The target is the large ribosomal subunit protein bL12 of Neisseria meningitidis serogroup B, and the binder is a 93-residue miniprotein.

Target sequence: AITKEDILEAVGSLTVMELNDLVKAFEEKFGVSAAAVAVAGPAGAGAADAEEKTEFDVVLASAGDQKVGVIKVVRAITGLGLKEAKDIVDGAPKTIKEGVSKAEAEDIQKQLEEAGAKVEIK

Starting binder: SPPPLPASAAADPKANKNGYVAVLVEYENAEVHFDADFIIPVSPKKRTFVMTRTVRARLKKGGKYRSYRVTVTLRASKDGKTYSPTAVVRRLN

The two are predicted to dock like this:
Amino acid sequence: AITKEDILEAVGSLTVMELNDLVKAFEEKFGVSAAAVAVAGPAGAGAADAEEKTEFDVVLASAGDQKVGVIKVVRAITGLGLKEAKDIVDGAPKTIKEGVSKAEAEDIQKQLEEAGAKVEIK
Amino acid sequence: SPPPLPASAAADPKANKNGYVAVLVEYENAEVHFDADFIIPVSPKKRTFVMTRTVRARLKKGGKYRSYRVTVTLRASKDGKTYSPTAVVRRLN
């Protein structure tokens, strides 16, 4: 089988340590001991599973000492009014965006961290 | 002479190293919606700090402007280390 031979070729180029790591990653991905998938050549496989999430949540972990600056950024990101944005900032930790791209999440993180906040992307 | 009306305000809880507290005010009613920024000097000698500014806001209808006097009051906490804002507005025209 053409796919099987491609996999075998890739596995054959791995060191023993690399193969062992591959097998462990494979087992975690499928939740079972599925050695056949370990030959699949997962070096580039980031297959849209947990390793390659496409949607991210941005959590405001802490506002820091510059609350007004953080509130302004939250208002710009969310479009909310001052009262709602203040409530979010005062209620940290709080999720401020859900289901955004990695690039968008990182941009939001950068803006908030520049304003003095602590931010987590999940 | 209408009474002052409450506005939304948020402030940094502590003064910065130069002795200022940043405050953001937002006011909205059926006719206007505006923001105002304040940088208010504070000191340990006083527990209440007041700053007033005039804001011109464009009416939502008609394109004319309305002037508001915006007054922010900061009050220091009992221990003097944090500050809480209140804000009121008064229509001028």
């Amino acid at each position: 089988a053409i796919t099987k031979e491609d996999i075998l070729e890739a596995v054959g180029s791995l060191t023993v340590m690399e193969l062992n790591d591959l097998v462990k990653a494979f087992e975690e991905k499928f939740g079972v001991s599925a050695a056949a998938v370990a030959v699949a050549g997962p070096a580039g496989a980031g297959a849209a599973d947990a390793e390659e999430k496409t949607e991210f949540d941005v959590v405001l972990a802490s506002a820091g000492d510059q609350k007004v600056g953080v509130i302004k950024v939250v208002r710009a990101i969310t479009g909310l009014g001052l009262k709602e944005a203040k409530d979010i900032v005062d209620g940290a930790p709080k999720t401020i965006k859900e289901g955004v791209s990695k690039a968008e999440a990182e941009d939001i993180q950068k803006q908030l961290e520049e304003a003095g906040a602590k931010v987590e992307i999940k | 002479s209408p009474p002052p009306l409450p506005a939304s305000a948020a402030a940094d809880p502590k003064a910065n190293k130069n002795g200022y507290v940043a405050v953001l005010v937002e006011y909205e009613n059926a006719e206007v919606h505006f923001d105002a920024d304040f940088i208010i000097p504070v000191s340990p000698k006083k527990r209440t700090f007041v700053m007033t500014r005039t804001v011109r806001a464009r009416l939502k209808k008609g394109g004319k402007y309305r002037s508001y006097r915006v007054t922010v009051t900061l009050r220091a906490s009992k221990d003097g280390k944090t500050y809480s804002p209140t804000a009121v507005v008064r229509r001028l025209n």

The site on the target comprises helix residues K67, V68, I71, K72, R75, L82, K83 and K86 and loop residues D65, Q66 and G81, a mix largely of positive and hydrophobic side chains. All structures and outcomes here come from computation, not from experiments. Each candidate makes changes to the baseline, the best binder so far.

## Candidate 1

True or false: A11→L would boost the binder's predicted affinity.

Prediction: False; it falls sharply. A11, on strand 1, only grazes target K67 and V68, and with leucine the binder cannot be placed reliably. There may be too little room for the larger side chain.

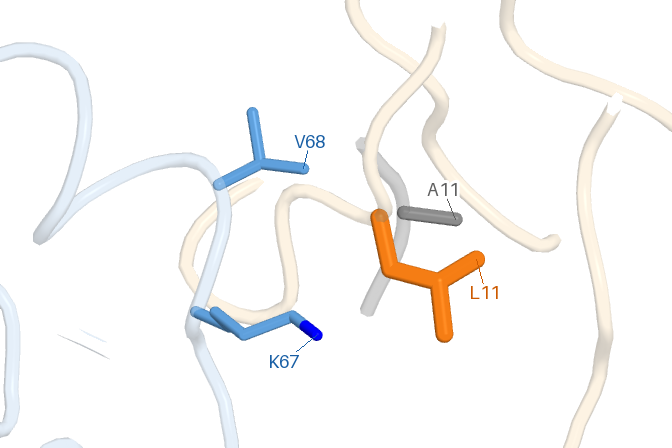
A11→L overlaid on the earlier pose, with the old side chain gray, the new one orange, and target K67 and V68 blue. Each close-up shows one of several predicted models, with close polar atoms joined by dashes; only those that persist from model to model count as bonds in the text.

## Candidate 2

Would the D35→L variant be expected to bind less well than the baseline?

Prediction: Yes, less well. D35, on strand 3, forms a salt bridge with target R75. Leucine has no charge to offer arginine, which may be why no convincing bound arrangement emerges.

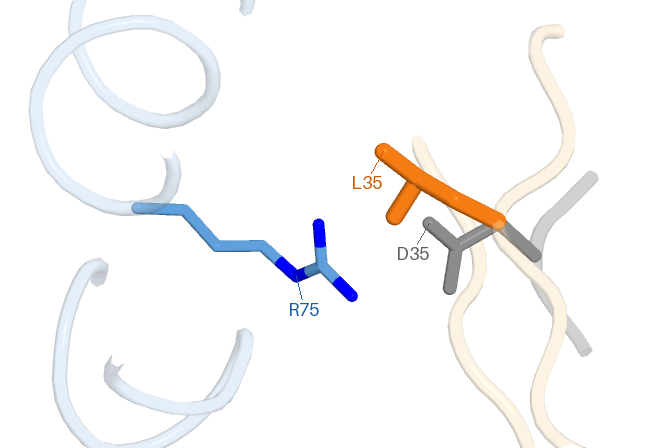
D35→L beside target R75.

## Candidate 3

Does the variant with D12→P and A22→Q lose modelled affinity?

Prediction: Yes, a great deal. The binder's loop residue D12 rests against target Q66 and V68 and hydrogen-bonds to the backbone of K67 and V68, while A22, on strand 2, also touches V68. The variant has no dependable binding position. Proline cannot make aspartate's side-chain hydrogen bonds and glutamine may crowd V68, but their effects cannot be separated.

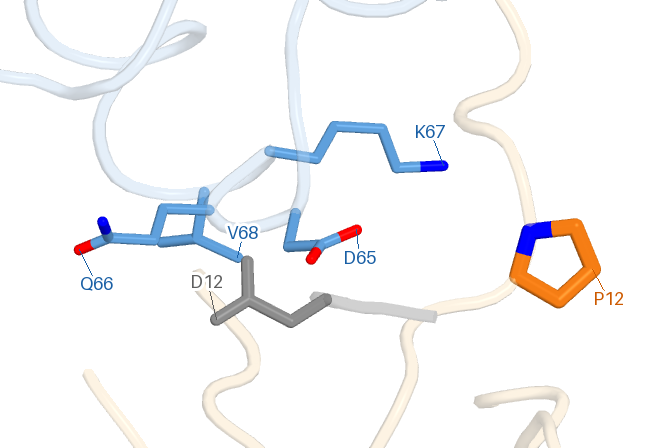
D12→P overlaid on the earlier pose, with target D65, Q66, K67 and V68.

## Candidate 4

After S8→V, is the binder predicted to bind more or less avidly?

Prediction: More avidly, it seems. S8, on strand 1, touches target L82, whereas valine reaches both L82 and K83. A nonpolar side chain probably better suits leucine and the hydrocarbon stem of lysine. V8 joins the baseline.

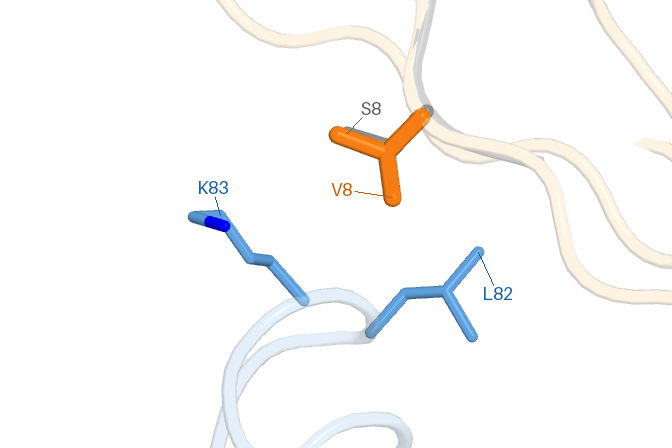
S8→V beside target L82 and K83.

## Candidate 5

Does K14→M gain or lose computed affinity compared with the baseline, and why?

Prediction: Neither; affinity is conserved. The binder's loop residue K14 only brushes target D65, and methionine makes no lasting contact. Binder E26 also loses its contact with target G81, so neither interaction seems important. K14 stays.

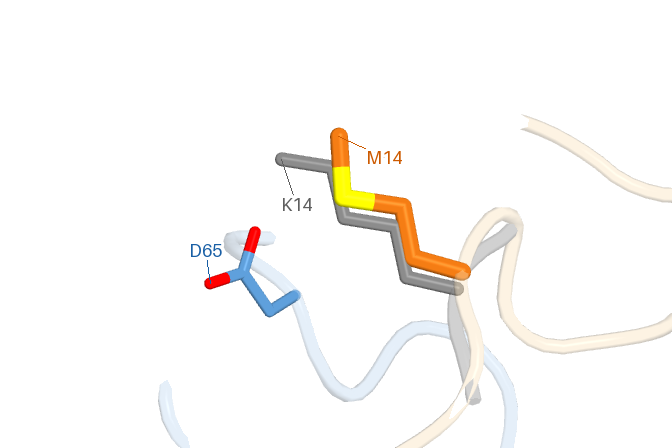
K14→M with target D65.

## Candidate 6

True or false: P3→Y together with A36→V would boost predicted affinity.

Prediction: True, affinity goes up. Neither loop position 3 nor position 36 on strand 3 touches the target consistently, before or after, so the contacts do not explain the gain. Neither change can be credited alone, and both enter the baseline.

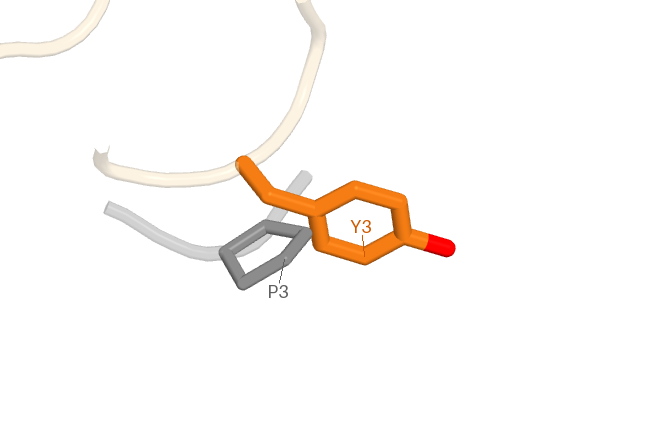
P3→Y, with no target residue near enough to draw.

## Candidate 7

Would the binder change S67→T be expected to weaken binding relative to the baseline?

Prediction: No, the variant binds about as well. Neither serine nor the similar threonine engages the target from this spot on strand 5. The change is not kept.

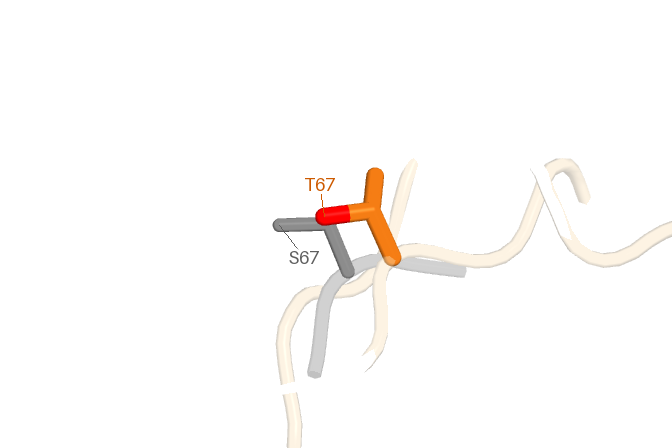
S67→T, with no target residue in drawing range.

## Candidate 8

Does the D37→Y variant lose modelled affinity?

Prediction: Yes, and the loss is large. D37, on strand 3, forms a salt bridge with target K72, while tyrosine lies against target V68 instead. The hydrophobic contact appears to be a poor trade for the charge pair.

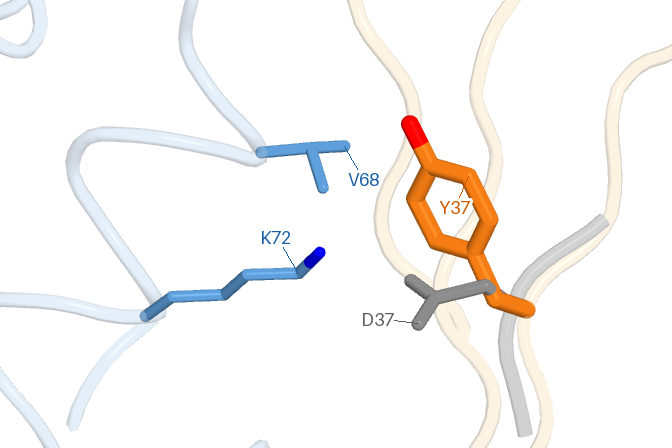
D37→Y with target V68 and K72.

## Candidate 9

After D37→N, is the binder predicted to bind more or less avidly?

Prediction: Less avidly, it seems. The salt bridge to target K72 becomes a hydrogen bond. Asparagine has nearly the shape of aspartate but is neutral, so this result, like the last, points to the value of the charge.

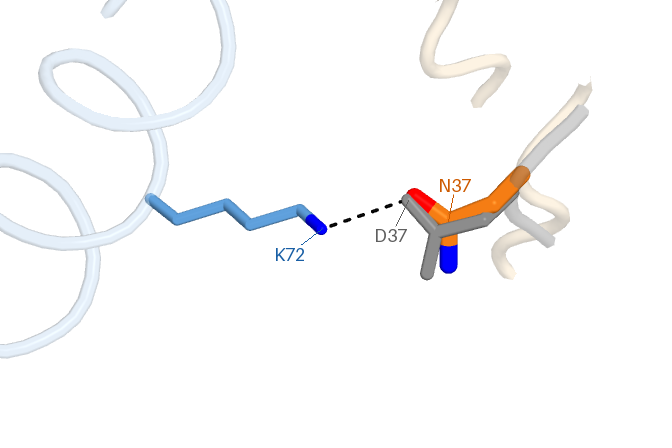
D37→N beside target K72.

## Candidate 10

Does D12→T gain or lose computed affinity, and what might explain it?

Prediction: It loses affinity heavily. Aspartate's fit against target Q66 and V68 and its backbone hydrogen bonds give way to an uncertain complex. Target K67 and V68 begin a helix, where exposed backbone NH groups typically welcome a negative side chain. Neutral, branched threonine probably serves them poorly.

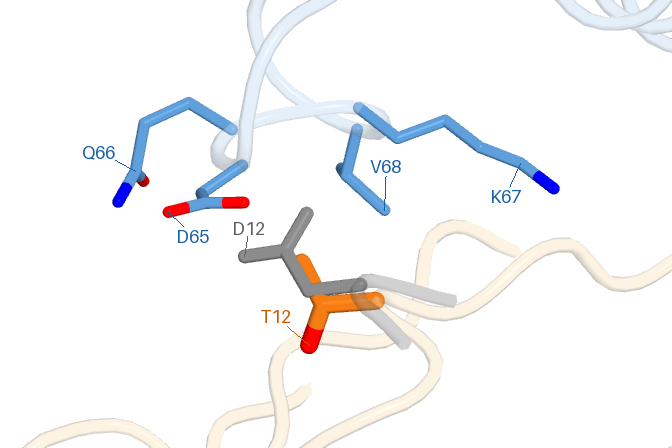
D12→T with target D65, Q66, K67 and V68.

## Candidate 11

True or false: A10→V would boost predicted affinity.

Prediction: False; affinity goes down. A10, on strand 1, touches target K86, and valine adds contacts with I71 and L82. More contact need not mean a better fit: the extra bulk may disturb how neighbouring residues sit.

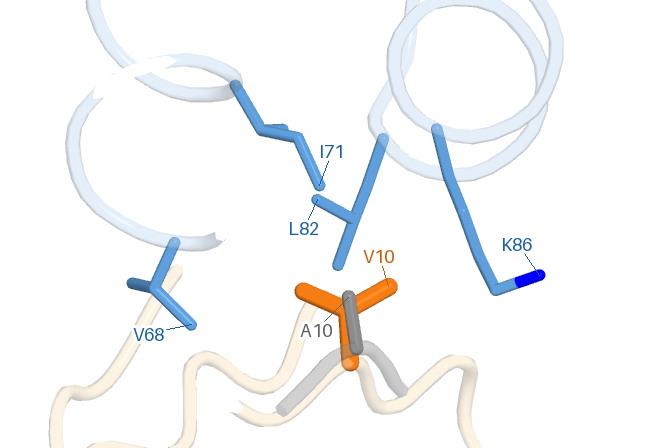
A10→V with target V68, I71, L82 and K86.

## Candidate 12

Would a variant with V8→I and V25→R be expected to bind less well than the baseline?

Prediction: Yes, far less well. Binder V8 sits against target L82 and K83, and V25, on strand 2, just skims L82. The variant cannot be positioned with confidence. Isoleucine may be too large, or arginine may unsettle the strand or be repelled by the positive site; either change could be responsible.

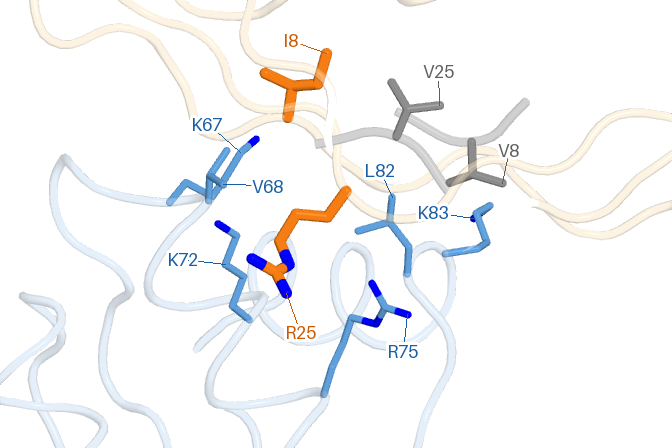
V8→I and V25→R overlaid on the earlier pose, with target K67, V68, K72, R75, L82 and K83.

## Candidate 13

Does the variant with D12→N and D35→N lose modelled affinity?

Prediction: Yes, much is lost. Binder N12 keeps aspartate's packing and its hydrogen bonds to the target backbone, while N35 holds target R75 by a hydrogen bond instead of a salt bridge. With contacts so similar, removing two negative charges is the likely cause, though each one's share is unknown.

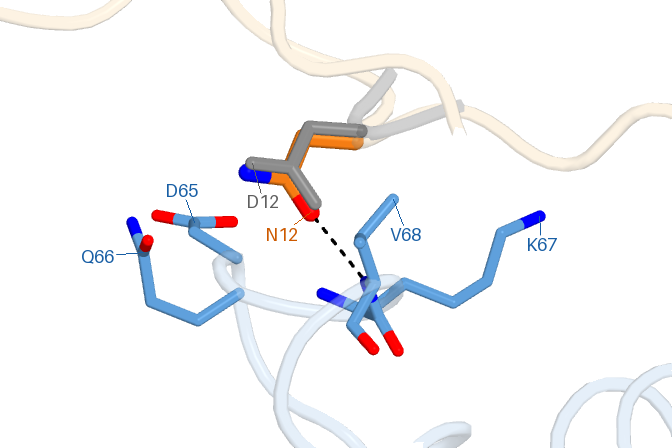
D12→N with target D65, Q66, K67 and V68.

## Candidate 14

After E26→M, is the binder predicted to bind more or less avidly?

Prediction: Less avidly, it seems. E26, on strand 2, forms a salt bridge with target R75, lies against L82 and hydrogen-bonds to its backbone. Methionine keeps only the packing with L82. New contacts, binder P13 with target D65 and binder L24 with target V68, apparently cannot replace the polar ones.

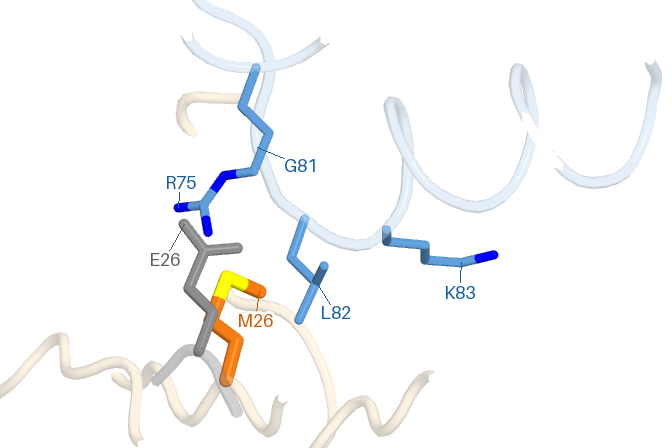
E26→M with target R75, G81, L82 and K83.

## Candidate 15

Compared with the baseline, does D35→S gain or lose computed affinity, and why?

Prediction: It loses affinity. Serine hydrogen-bonds to target R75, but the salt bridge is gone. Since leucine also falls short here, R75 seems to need a negative partner, and polarity alone is not enough.

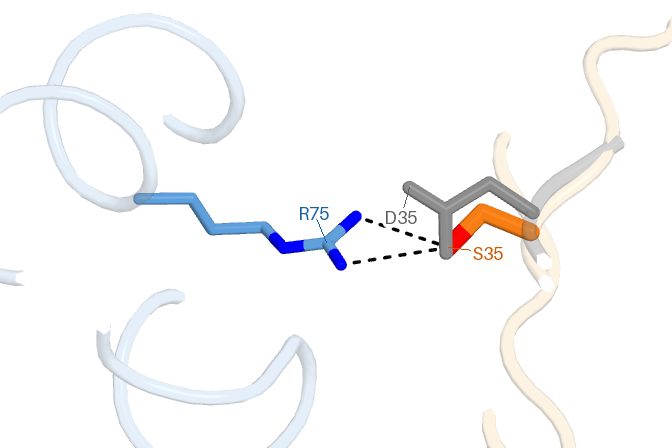
D35→S beside target R75.

## Candidate 16

True or false: A22→P would boost predicted affinity.

Prediction: True, affinity goes up. Alanine and proline both rest against target V68 from strand 2, so the contacts leave the gain unexplained. Proline's ring may fit valine more snugly or stiffen the local backbone. P22 joins the baseline.

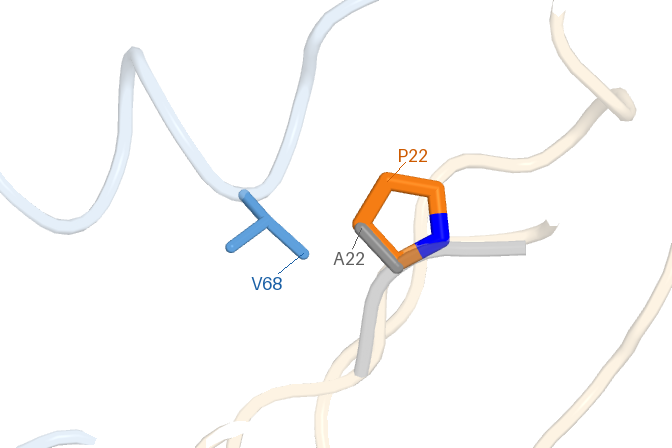
A22→P beside target V68.

## What this target wants

The best design carries P3→Y, S8→V, A22→P and A36→V. It is predicted to bind far better than the starting binder, with a confidently modelled interface.

Final binder: SPYPLPAVAAADPKANKNGYVPVLVEYENAEVHFDVDFIIPVSPKKRTFVMTRTVRARLKKGGKYRSYRVTVTLRASKDGKTYSPTAVVRRLN

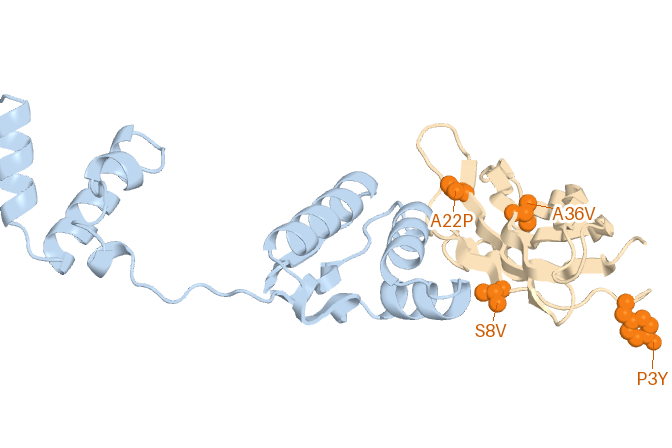
The whole final complex, with the target pale blue, the binder pale orange, and side chains that differ from the start as orange spheres.

The predictions favor acidic binder residues facing this positive site: E26 and D35 for target R75, D37 for target K72, and D12 for the target backbone at K67 and V68. Every candidate that neutralizes one of them fares worse, even when hydrogen bonds survive.

They also favor well-fitted nonpolar side chains: binder V8 against target L82 and K83, P22 against V68, and small A10 against K86. Binder L24 lies against target K72 and L82, though no alternative is tested. Y3 and V36 help as a pair without steady target contact. The changes to avoid, by these predictions, are removing the interface's negative charges, adding bulk at binder positions 10 and 11, and combining I8 with R25.